The binder covers a patch of strands and adjoining loops on its target, a 3D domain-containing protein from Phragmitibacter flavus. Every complex described here is modelled, and every binding outcome is a prediction rather than a measurement.

Target sequence: MGRLVLGFCLIGWLTGCGRSLPPFEPPMQRAPFQQVRATAYTHSERDHWKYGRRSALGTPLRAGEMNSAAADWSRWPAGTVFRVMETGQLYQVDDYGWALSGTNTIDLYKPDRSQMNAWGVRRVNLQILHWGDPRESWRVLYPRREHKHVARMLKQMR

Starting binder, a 73-residue minibinder: QRFSSRNISRKDFEYFFEFLEKYVELGASVELLIDSISYYLKVVHGLSKEEAKREAREVYRLLEREYRRRRRQ

Predicted starting complex, target first:
Amino acid sequence: MGRLVLGFCLIGWLTGCGRSLPPFEPPMQRAPFQQVRATAYTHSERDHWKYGRRSALGTPLRAGEMNSAAADWSRWPAGTVFRVMETGQLYQVDDYGWALSGTNTIDLYKPDRSQMNAWGVRRVNLQILHWGDPRESWRVLYPRREHKHVARMLKQMR
Amino acid sequence: QRFSSRNISRKDFEYFFEFLEKYVELGASVELLIDSISYYLKVVHGLSKEEAKREAREVYRLLEREYRRRRRQ
Repeated sequence: MGRLVLGFCLIGWLTGCGRSLPPFEPPMQRAPFQQVRATAYTHSERDHWKYGRRSALGTPLRAGEMNSAAADWSRWPAGTVFRVMETGQLYQVDDYGWALSGTNTIDLYKPDRSQMNAWGVRRVNLQILHWGDPRESWRVLYPRREHKHVARMLKQMR
Repeated sequence: QRFSSRNISRKDFEYFFEFLEKYVELGASVELLIDSISYYLKVVHGLSKEEAKREAREVYRLLEREYRRRRRQ
């Protein structure tokens, strides 16, 4: 994603144009503690993106006392707050992505490439401290429903 | 109406007791447990940061006492 392109070809390819979604995984049951696959991401792959340092909610990506995370919003609604037990760090779901739709993987925002790479891929224990409101997630996602990964989330939120 | 550890509901108590049990299982710190209870009290019950921390410490004491009691049985 290093190319700066206005118009639809790159944004329209929005990670979703013409490629298949990840294989659908059965949703986990809602529980205050969950074991999940956790990956990491950073804004540095998208620093020259117009959209780069912002979440899917339009808020700045955060790394600090509260950290941004991306997930399938049908499984963890936007606004959901969790702790990664192994690190003690708090995250709030404020993003989503093509590679996460229909999966039980969460993507942890890291402020630089070094921290992202050091994270790699891990299985972690989440403590869910607060569940986001699925009605608010629906309101945000519904205008974006032409995108397959968004449509998949919306279908699962019914 | 307002949360208080003096009048903690059975539902809230058992919910937090599950936190304690899981923290023991995972070997996680008591301070992290108190922080997690405090966060829940702030967000779910509307307590201020200071009230939530103070009440969370007291909830922990109640949980620990109950945990010890159940292990003696």

Initially, the binder's first helix lies against the target's Pro32, Phe33 and Met85, and its second against the target's Arg83, Leu129 and His130. Both reach the target's Gln127. Each round changes the incumbent, the best binder so far, and is judged against it.

Problem 1. In predicted binding, is p.Phe19Trp an improvement or a regression over the incumbent?

Solution. An improvement. Phe19, on the binder's first helix, rests against the target's Phe33. Tryptophan keeps that contact and also reaches the target's Leu129, so its larger ring probably buries more nonpolar surface. This variant becomes the incumbent.

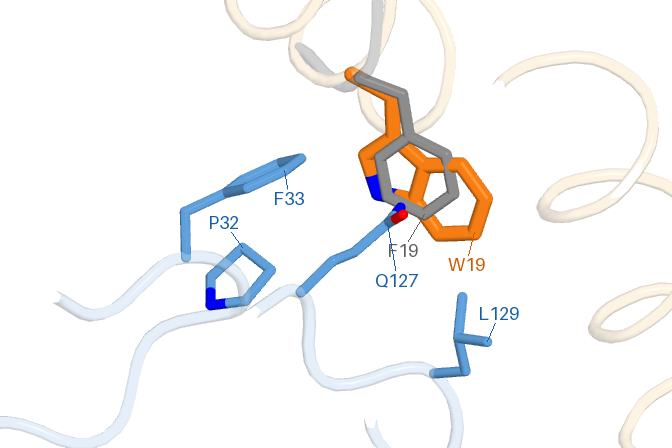
p.Phe19Trp beside the target's Phe33 and Leu129, with the old side chain gray, the new one orange and target residues blue. Throughout, dashed lines are the polar contacts of just the one model drawn; the discussion ignores those that don't recur across predictions.

Problem 2. What would you expect p.Ser36Glu to do to binding strength, if anything?

Solution. Probably weaken it greatly. Ser36, on the binder's second helix, hydrogen bonds to the target's Arg83 and Gln127. Glutamate might pair with arginine, yet no reliable complex emerges. The longer, charged side chain may not fit where a small hydroxyl does. The incumbent stays.

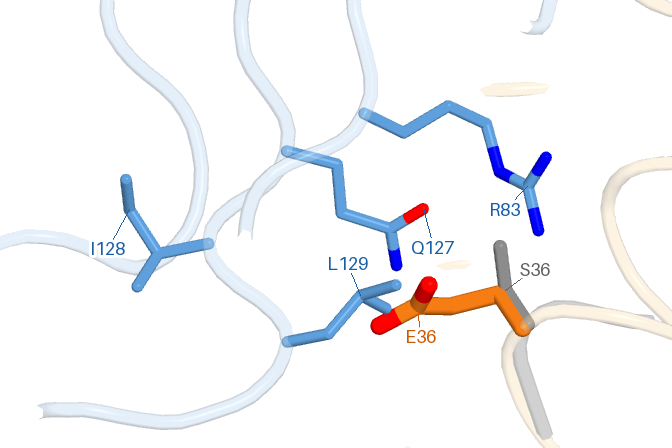
p.Ser36Glu laid onto the earlier pose, near the target's Arg83 and Gln127.

Problem 3. Does p.Trp19Lys + p.Asp35Lys leave predicted binding better or worse?

Solution. Far worse, with no dependable pose. The binder loses the ring that touches the target's Phe33 and Leu129, while its second helix loses Asp35, which forms a salt bridge with the target's Arg83. Charge on a nonpolar patch or repulsion from arginine could each be responsible. Neither change is kept.

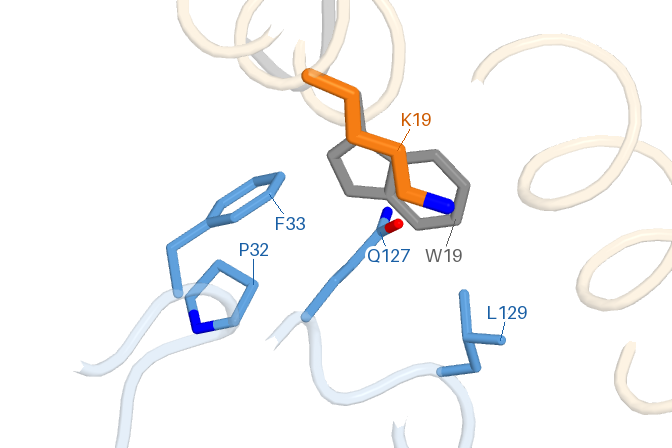
p.Trp19Lys laid onto the earlier pose, near the target's Phe33 and Leu129.

Problem 4. Is p.Trp19Met + p.Leu32Lys predicted to favour binding or disfavour it?

Solution. It strongly disfavours it and is dropped. The binder's Met19 touches the target's Phe33 and Gln127 but misses Leu129. On the second helix, Lys32 lies against the target's Arg83 and Gly88 as leucine does, but brings like charges together. Repulsion and the lost ring may both matter, and shifted contacts nearby do not compensate.

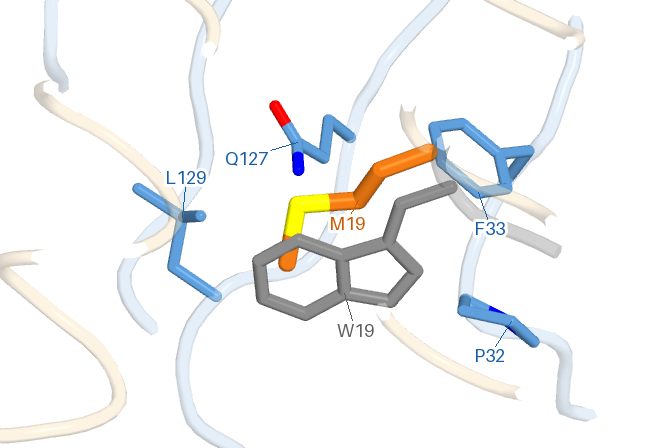
p.Trp19Met beside the target's Phe33, Gln127 and Leu129.

Problem 5. Could p.Leu26Phe + p.Leu32His weaken the modelled interaction?

Solution. Yes, it likely weakens it severely. The binder shifts. Its first-helix position 26 keeps the target's Met85 but loses Asn125, and position 32 leaves the target's Arg83 and Gly88 for Leu129. Rigid rings may fit poorly where the leucines sit, though neither is tested alone. The incumbent stands.

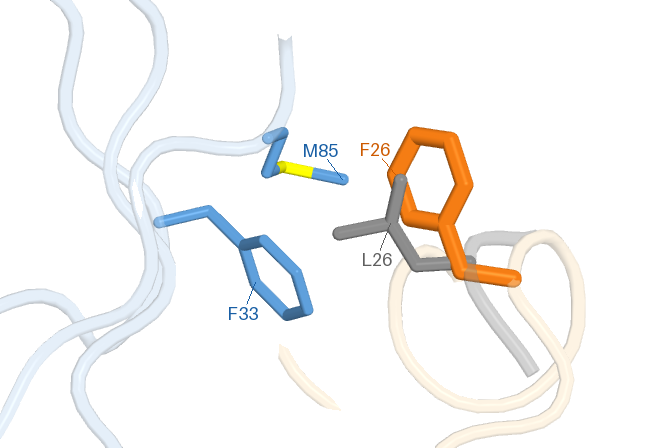
p.Leu26Phe near the target's Phe33 and Met85, with the old binder laid onto the new pose.

Problem 6. Say whether p.Leu26Glu + p.Ala28Asp is expected to hurt or help binding.

Solution. It hurts badly, leaving no trustworthy pose. The binder's Leu26 rests on the target's Met85 and Asn125, while Ala28, in the following loop, only grazes that methionine. Carboxylates are plausibly costly to bury beside its nonpolar side chain. Both changes are discarded.

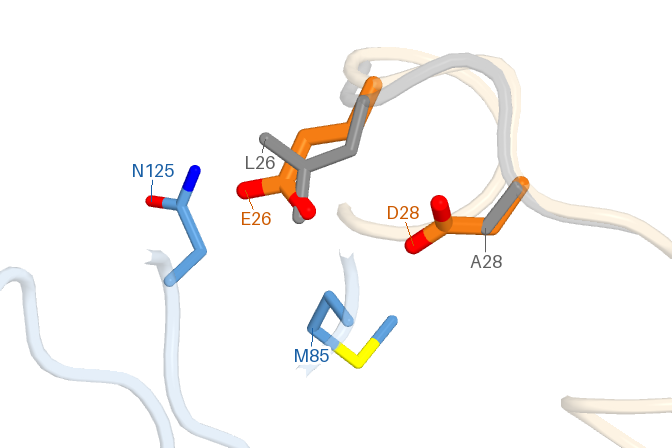
p.Leu26Glu + p.Ala28Asp laid onto the earlier pose, near the target's Met85 and Asn125.

Problem 7. Is p.Trp19Leu + p.Ser36Arg a predicted improvement or a regression?

Solution. A large regression. The binder docks differently, with Leu19 against the target's His130 and Arg36 forming a salt bridge to the target's Glu136. The old contacts of both positions vanish. In the original pose, arginine would probably crowd and repel the target's Arg83, and leucine would cover less than tryptophan. The incumbent remains.

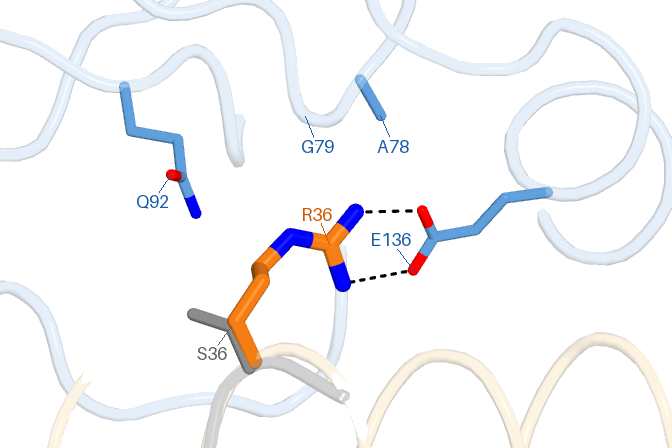
p.Ser36Arg near the target's Gln92 and Glu136, with the old binder laid onto the new pose.

Problem 8. What effect on binding, if any, would you expect from p.Tyr15Trp + p.Trp19Glu?

Solution. Probably a severe weakening, and no convincing complex forms. Tyr15, on the binder's first helix, touches the target's Pro32, and tryptophan is at least another aromatic. Glutamate replacing the ring against the target's Phe33 and Leu129 is the likelier culprit, although the pair cannot be separated. Neither is retained.

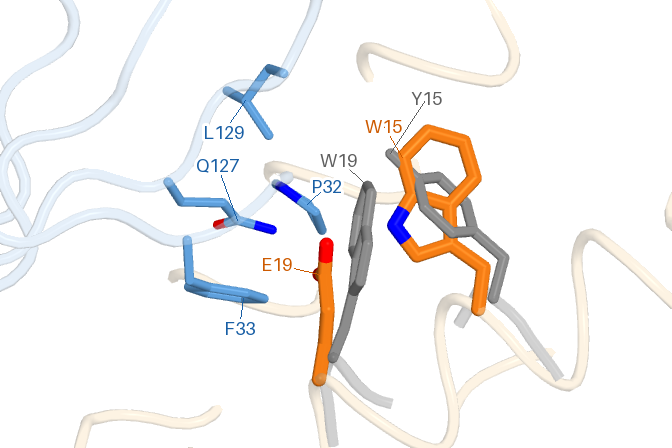
p.Tyr15Trp + p.Trp19Glu laid onto the earlier pose, near the target's Pro32, Phe33 and Leu129.

Problem 9. Tell me whether p.Ala28Val + p.Tyr39Val makes modelled binding better or worse.

Solution. Neither; it looks about equal. The binder's Val28 makes fuller contact with the target's Met85. On the second helix, Val39 keeps the target's Leu129 but gives up tyrosine's contacts with Met66 and Val81. A gain may offset a loss, or both may matter little. The incumbent is unchanged.

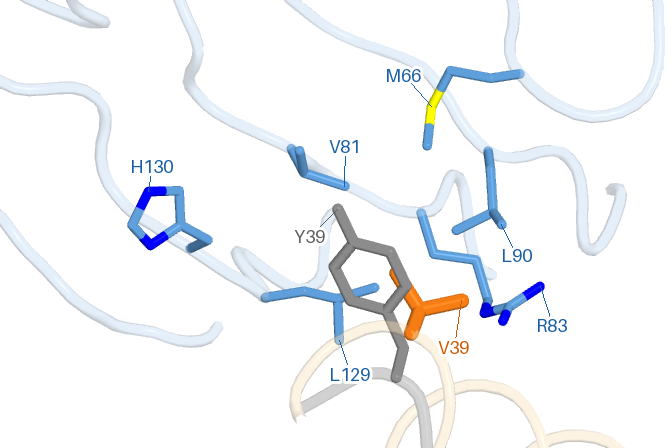
p.Tyr39Val beside the target's Met66, Val81 and Leu129.

Problem 10. Does p.Lys22Gly + p.Leu26Ile favour or disfavour predicted binding?

Solution. It heavily disfavours it. The binder's first helix leaves the target's Phe33, where Lys22 rests, and adopts another pose. Gly22 skims the target's Leu57 and Gly58, and Ile26 trades the target's Met85 and Asn125 for Leu57. Glycine and the beta-branched isoleucine both suit helices less than the residues they replace, which may contribute. The pair is dropped.

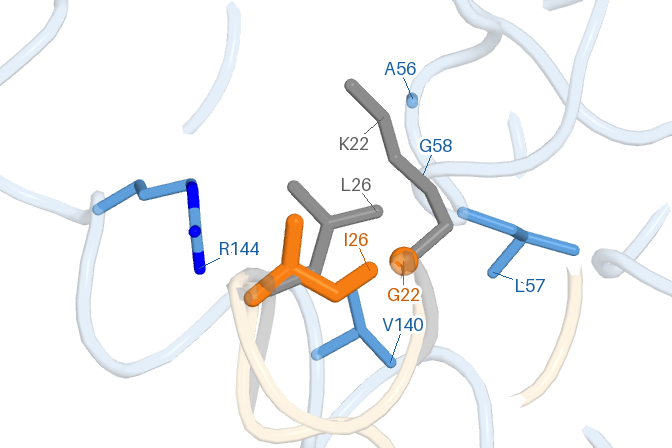
p.Lys22Gly + p.Leu26Ile near the target's Leu57 and Gly58, with the old binder laid onto the new pose.

Problem 11. Could p.Leu26Met + p.Tyr39Val weaken the modelled interaction?

Solution. Unlikely; it should strengthen it. The binder's Met26 keeps the target's Met85 and Asn125, while Val39 meets the target's Leu90 and Leu129. The binder's Leu32 loses the target's Gly88, but its Val44 gains the target's His130, and its third-helix Lys49 forms a salt bridge with the target's Glu65. Flexible methionine and compact valine may let the helices settle better. Comparison with round 9 hints at methionine, without isolating it. Both changes enter the incumbent.

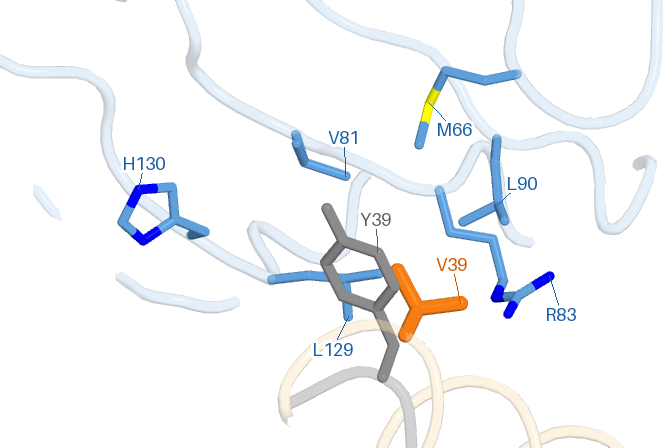
p.Tyr39Val beside the target's Leu90 and Leu129.

Problem 12. Should p.Tyr15Lys + p.Tyr23Phe hurt or help predicted binding?

Solution. It helps, and both are carried forward. The binder's Tyr15 by now only brushes the target, and lysine makes no lasting contact. Phe23, on the first helix, keeps tyrosine's packing against the target's Phe33, Met85 and Gln127 but loses the hydrogen bond to Gln127. The binder's Ser36 gains contact with the target's Leu129. The ring seems to matter more than its hydroxyl, though credit belongs to the pair.

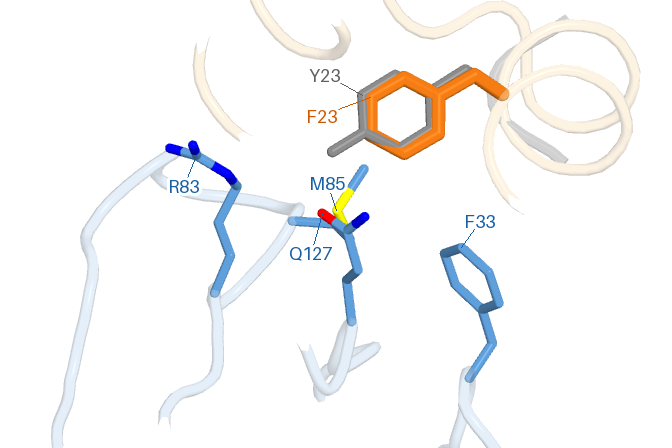
p.Tyr23Phe beside the target's Phe33, Met85 and Gln127.

Problem 13. For modelled binding, is p.Phe23His + p.Ser36Tyr an improvement or a regression?

Solution. A steep regression, without a credible pose. Histidine makes the binder's ring between the target's Phe33 and Met85 smaller and more polar. Tyrosine demands far more room than serine beside the target's Arg83 and Gln127. Either could disrupt the fit, and the incumbent holds.

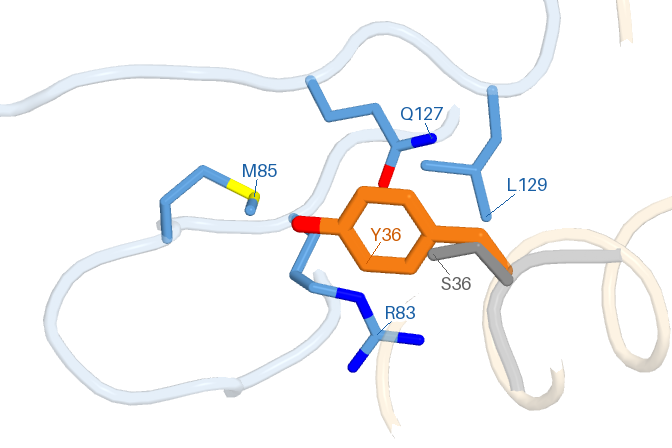
p.Ser36Tyr laid onto the earlier pose, near the target's Arg83, Gln127 and Leu129.

Problem 14. How would you expect p.Val39Phe + p.Lys49Arg to affect binding, if at all?

Solution. Probably weaken it. The binder's Arg49 preserves the salt bridge with the target's Glu65, and Phe39 exchanges the target's Leu90 for Met66 and Val81. However, the binder's Asp35, Ser36 and Val44 lose their contacts with the target's Arg83, Leu129 and His130, respectively. The ring may be propping the second helix away. Neither change is kept.

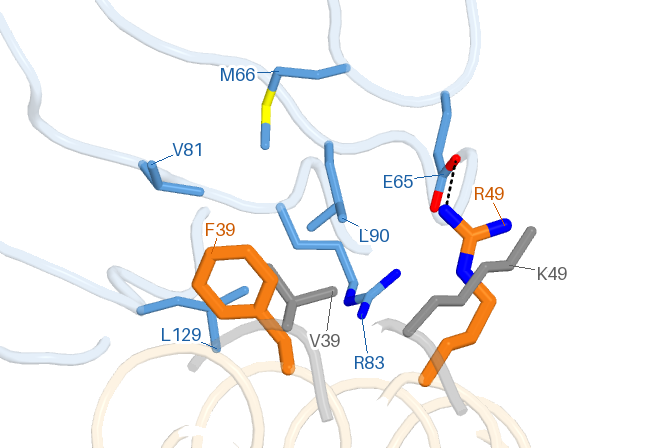
p.Val39Phe + p.Lys49Arg beside the target's Glu65, Met66, Val81 and Leu129.

Problem 15. Does p.Met26Tyr + p.Val44Phe leave the binder's predicted binding better or worse?

Solution. Much worse. The binder's Met26 now touches only the target's Met85, and tyrosine adds Phe33 and Asn125. Yet on the second helix, Phe44 scarcely reaches the target's His130, and Ser36 loses the target's Leu129. The added bulk may unseat that helix. The incumbent stays.

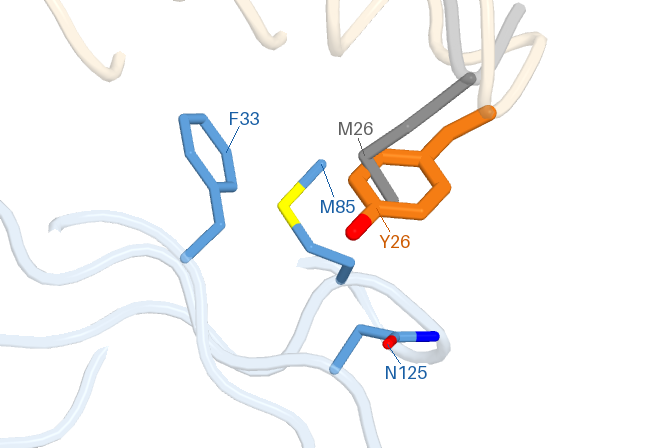
p.Met26Tyr beside the target's Phe33, Met85 and Asn125.

Problem 16. Is p.Asp35Gln + p.Ser36Val expected to favour binding or disfavour it?

Solution. It disfavours it sharply, and no reliable pose is found. Glutamine removes the binder's charge facing the target's Arg83, and valine removes the hydroxyl that bonds to the target's Arg83 and Gln127. Even a small replacement for serine does poorly in this pairing, suggesting that polar bonding matters alongside size. Both are discarded.

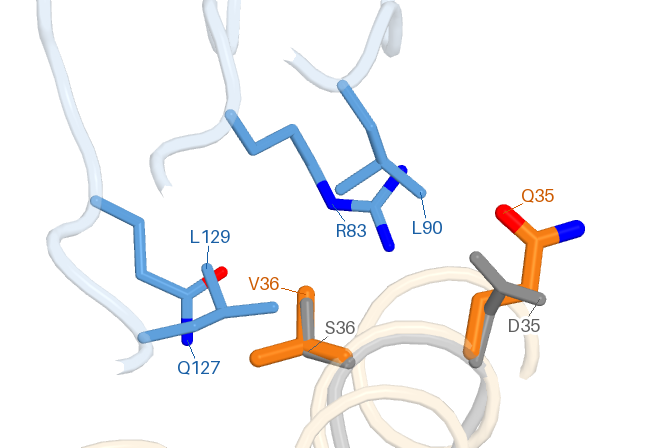
p.Asp35Gln + p.Ser36Val laid onto the earlier pose, near the target's Arg83 and Gln127.

Problem 17. Could p.Lys22Gly weaken the modelled interaction?

Solution. Unlikely; it should stay similar. The binder's Gly22 hardly touches the target's Phe33, and Trp19 loses it too, but Met26 moves onto it and the binder's Glu18 meets the target's Pro32. Neighbours appear to compensate. This casts suspicion on isoleucine in round 10, although the incumbent then was different. Lysine is retained.

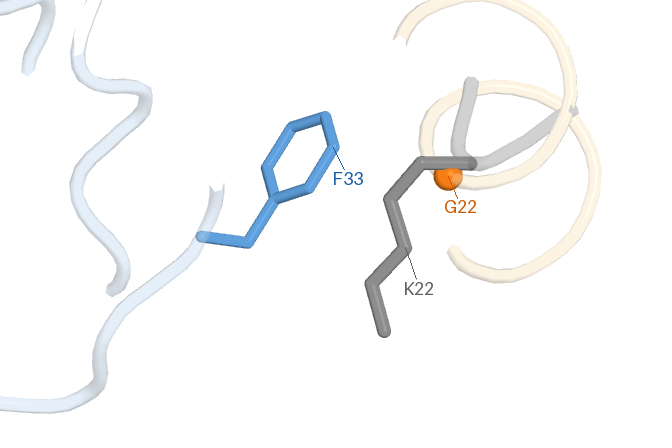
p.Lys22Gly beside the target's Phe33.

Problem 18. Say whether p.Lys22Met + p.Met26Glu hurts or helps computed binding.

Solution. It hurts. The binder's Met22 keeps lysine's contact with the target's Phe33, but Glu26 leaves the target's Met85 and finds no stable partner. Since position 22 tolerates even glycine, losing nonpolar contact at 26 is the likelier cause. The incumbent remains.

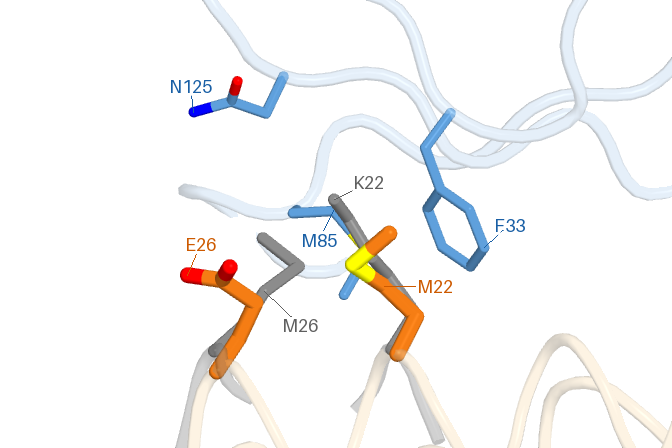
p.Lys22Met + p.Met26Glu beside the target's Phe33 and Met85.

Problem 19. In predicted binding, is p.Glu18Leu + p.Leu32Ile an improvement or a regression?

Solution. Neither; it performs on par. On the binder's first helix, Leu18 rests against the target's Pro32 and Phe33, whereas glutamate only skims Pro32. The binder's Ile32 lies against the target's Arg83 just as leucine does. The contacts do not explain why extra packing brings no gain. Neither change is adopted.

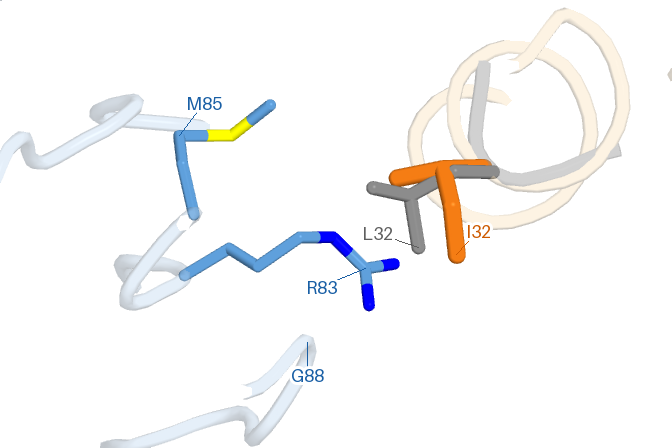
p.Leu32Ile beside the target's Arg83, Met85 and Gly88.

The best design overall comes from round 12 and carries p.Tyr15Lys + p.Phe19Trp + p.Tyr23Phe + p.Leu26Met + p.Tyr39Val. It is predicted to bind far better than the starting binder, through a confidently modelled interface.

Final binder: QRFSSRNISRKDFEKFFEWLEKFVEMGASVELLIDSISVYLKVVHGLSKEEAKREAREVYRLLEREYRRRRRQ

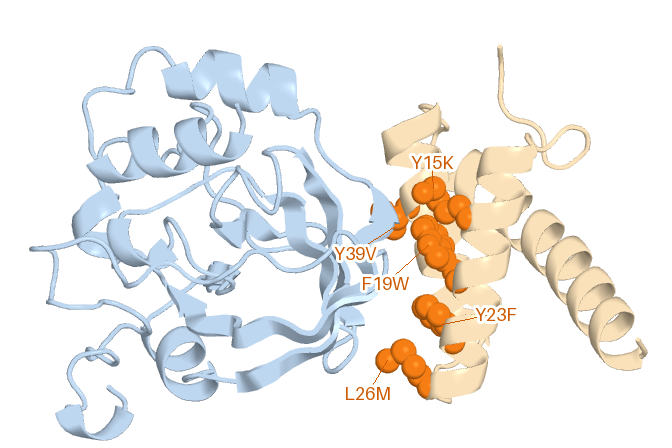
The whole final complex, with the target pale blue, the binder pale orange and side chains that differ from the start as orange spheres.

On the binder's first helix, the predictions favour nonpolar cover for the target's Phe33, Met85 and Leu129: a large aromatic at 19, phenylalanine at 23 and flexible methionine at 26. Positions 15, 18 and 22 appear more forgiving.

On the second helix, they favour Asp35 and the small, polar Ser36 facing the target's Arg83, with the serine also bonding to the target's Gln127. Leucine or isoleucine suits position 32. Compact valines at 39, 43 and 44 cover the target's Val81, Leu90, Leu129 and His130, and the third helix adds a positive charge at 49 for the target's Glu65.

The predictions argue against charge at binder positions 19 and 26, positive charge near the target's Arg83, replacing the binder's Ser36, and bulky rings at 26, 39 or 44. Most of these warnings rest on paired changes, so they are less certain than the preferences for tryptophan at 19 and serine at 36, each supported by a change made alone.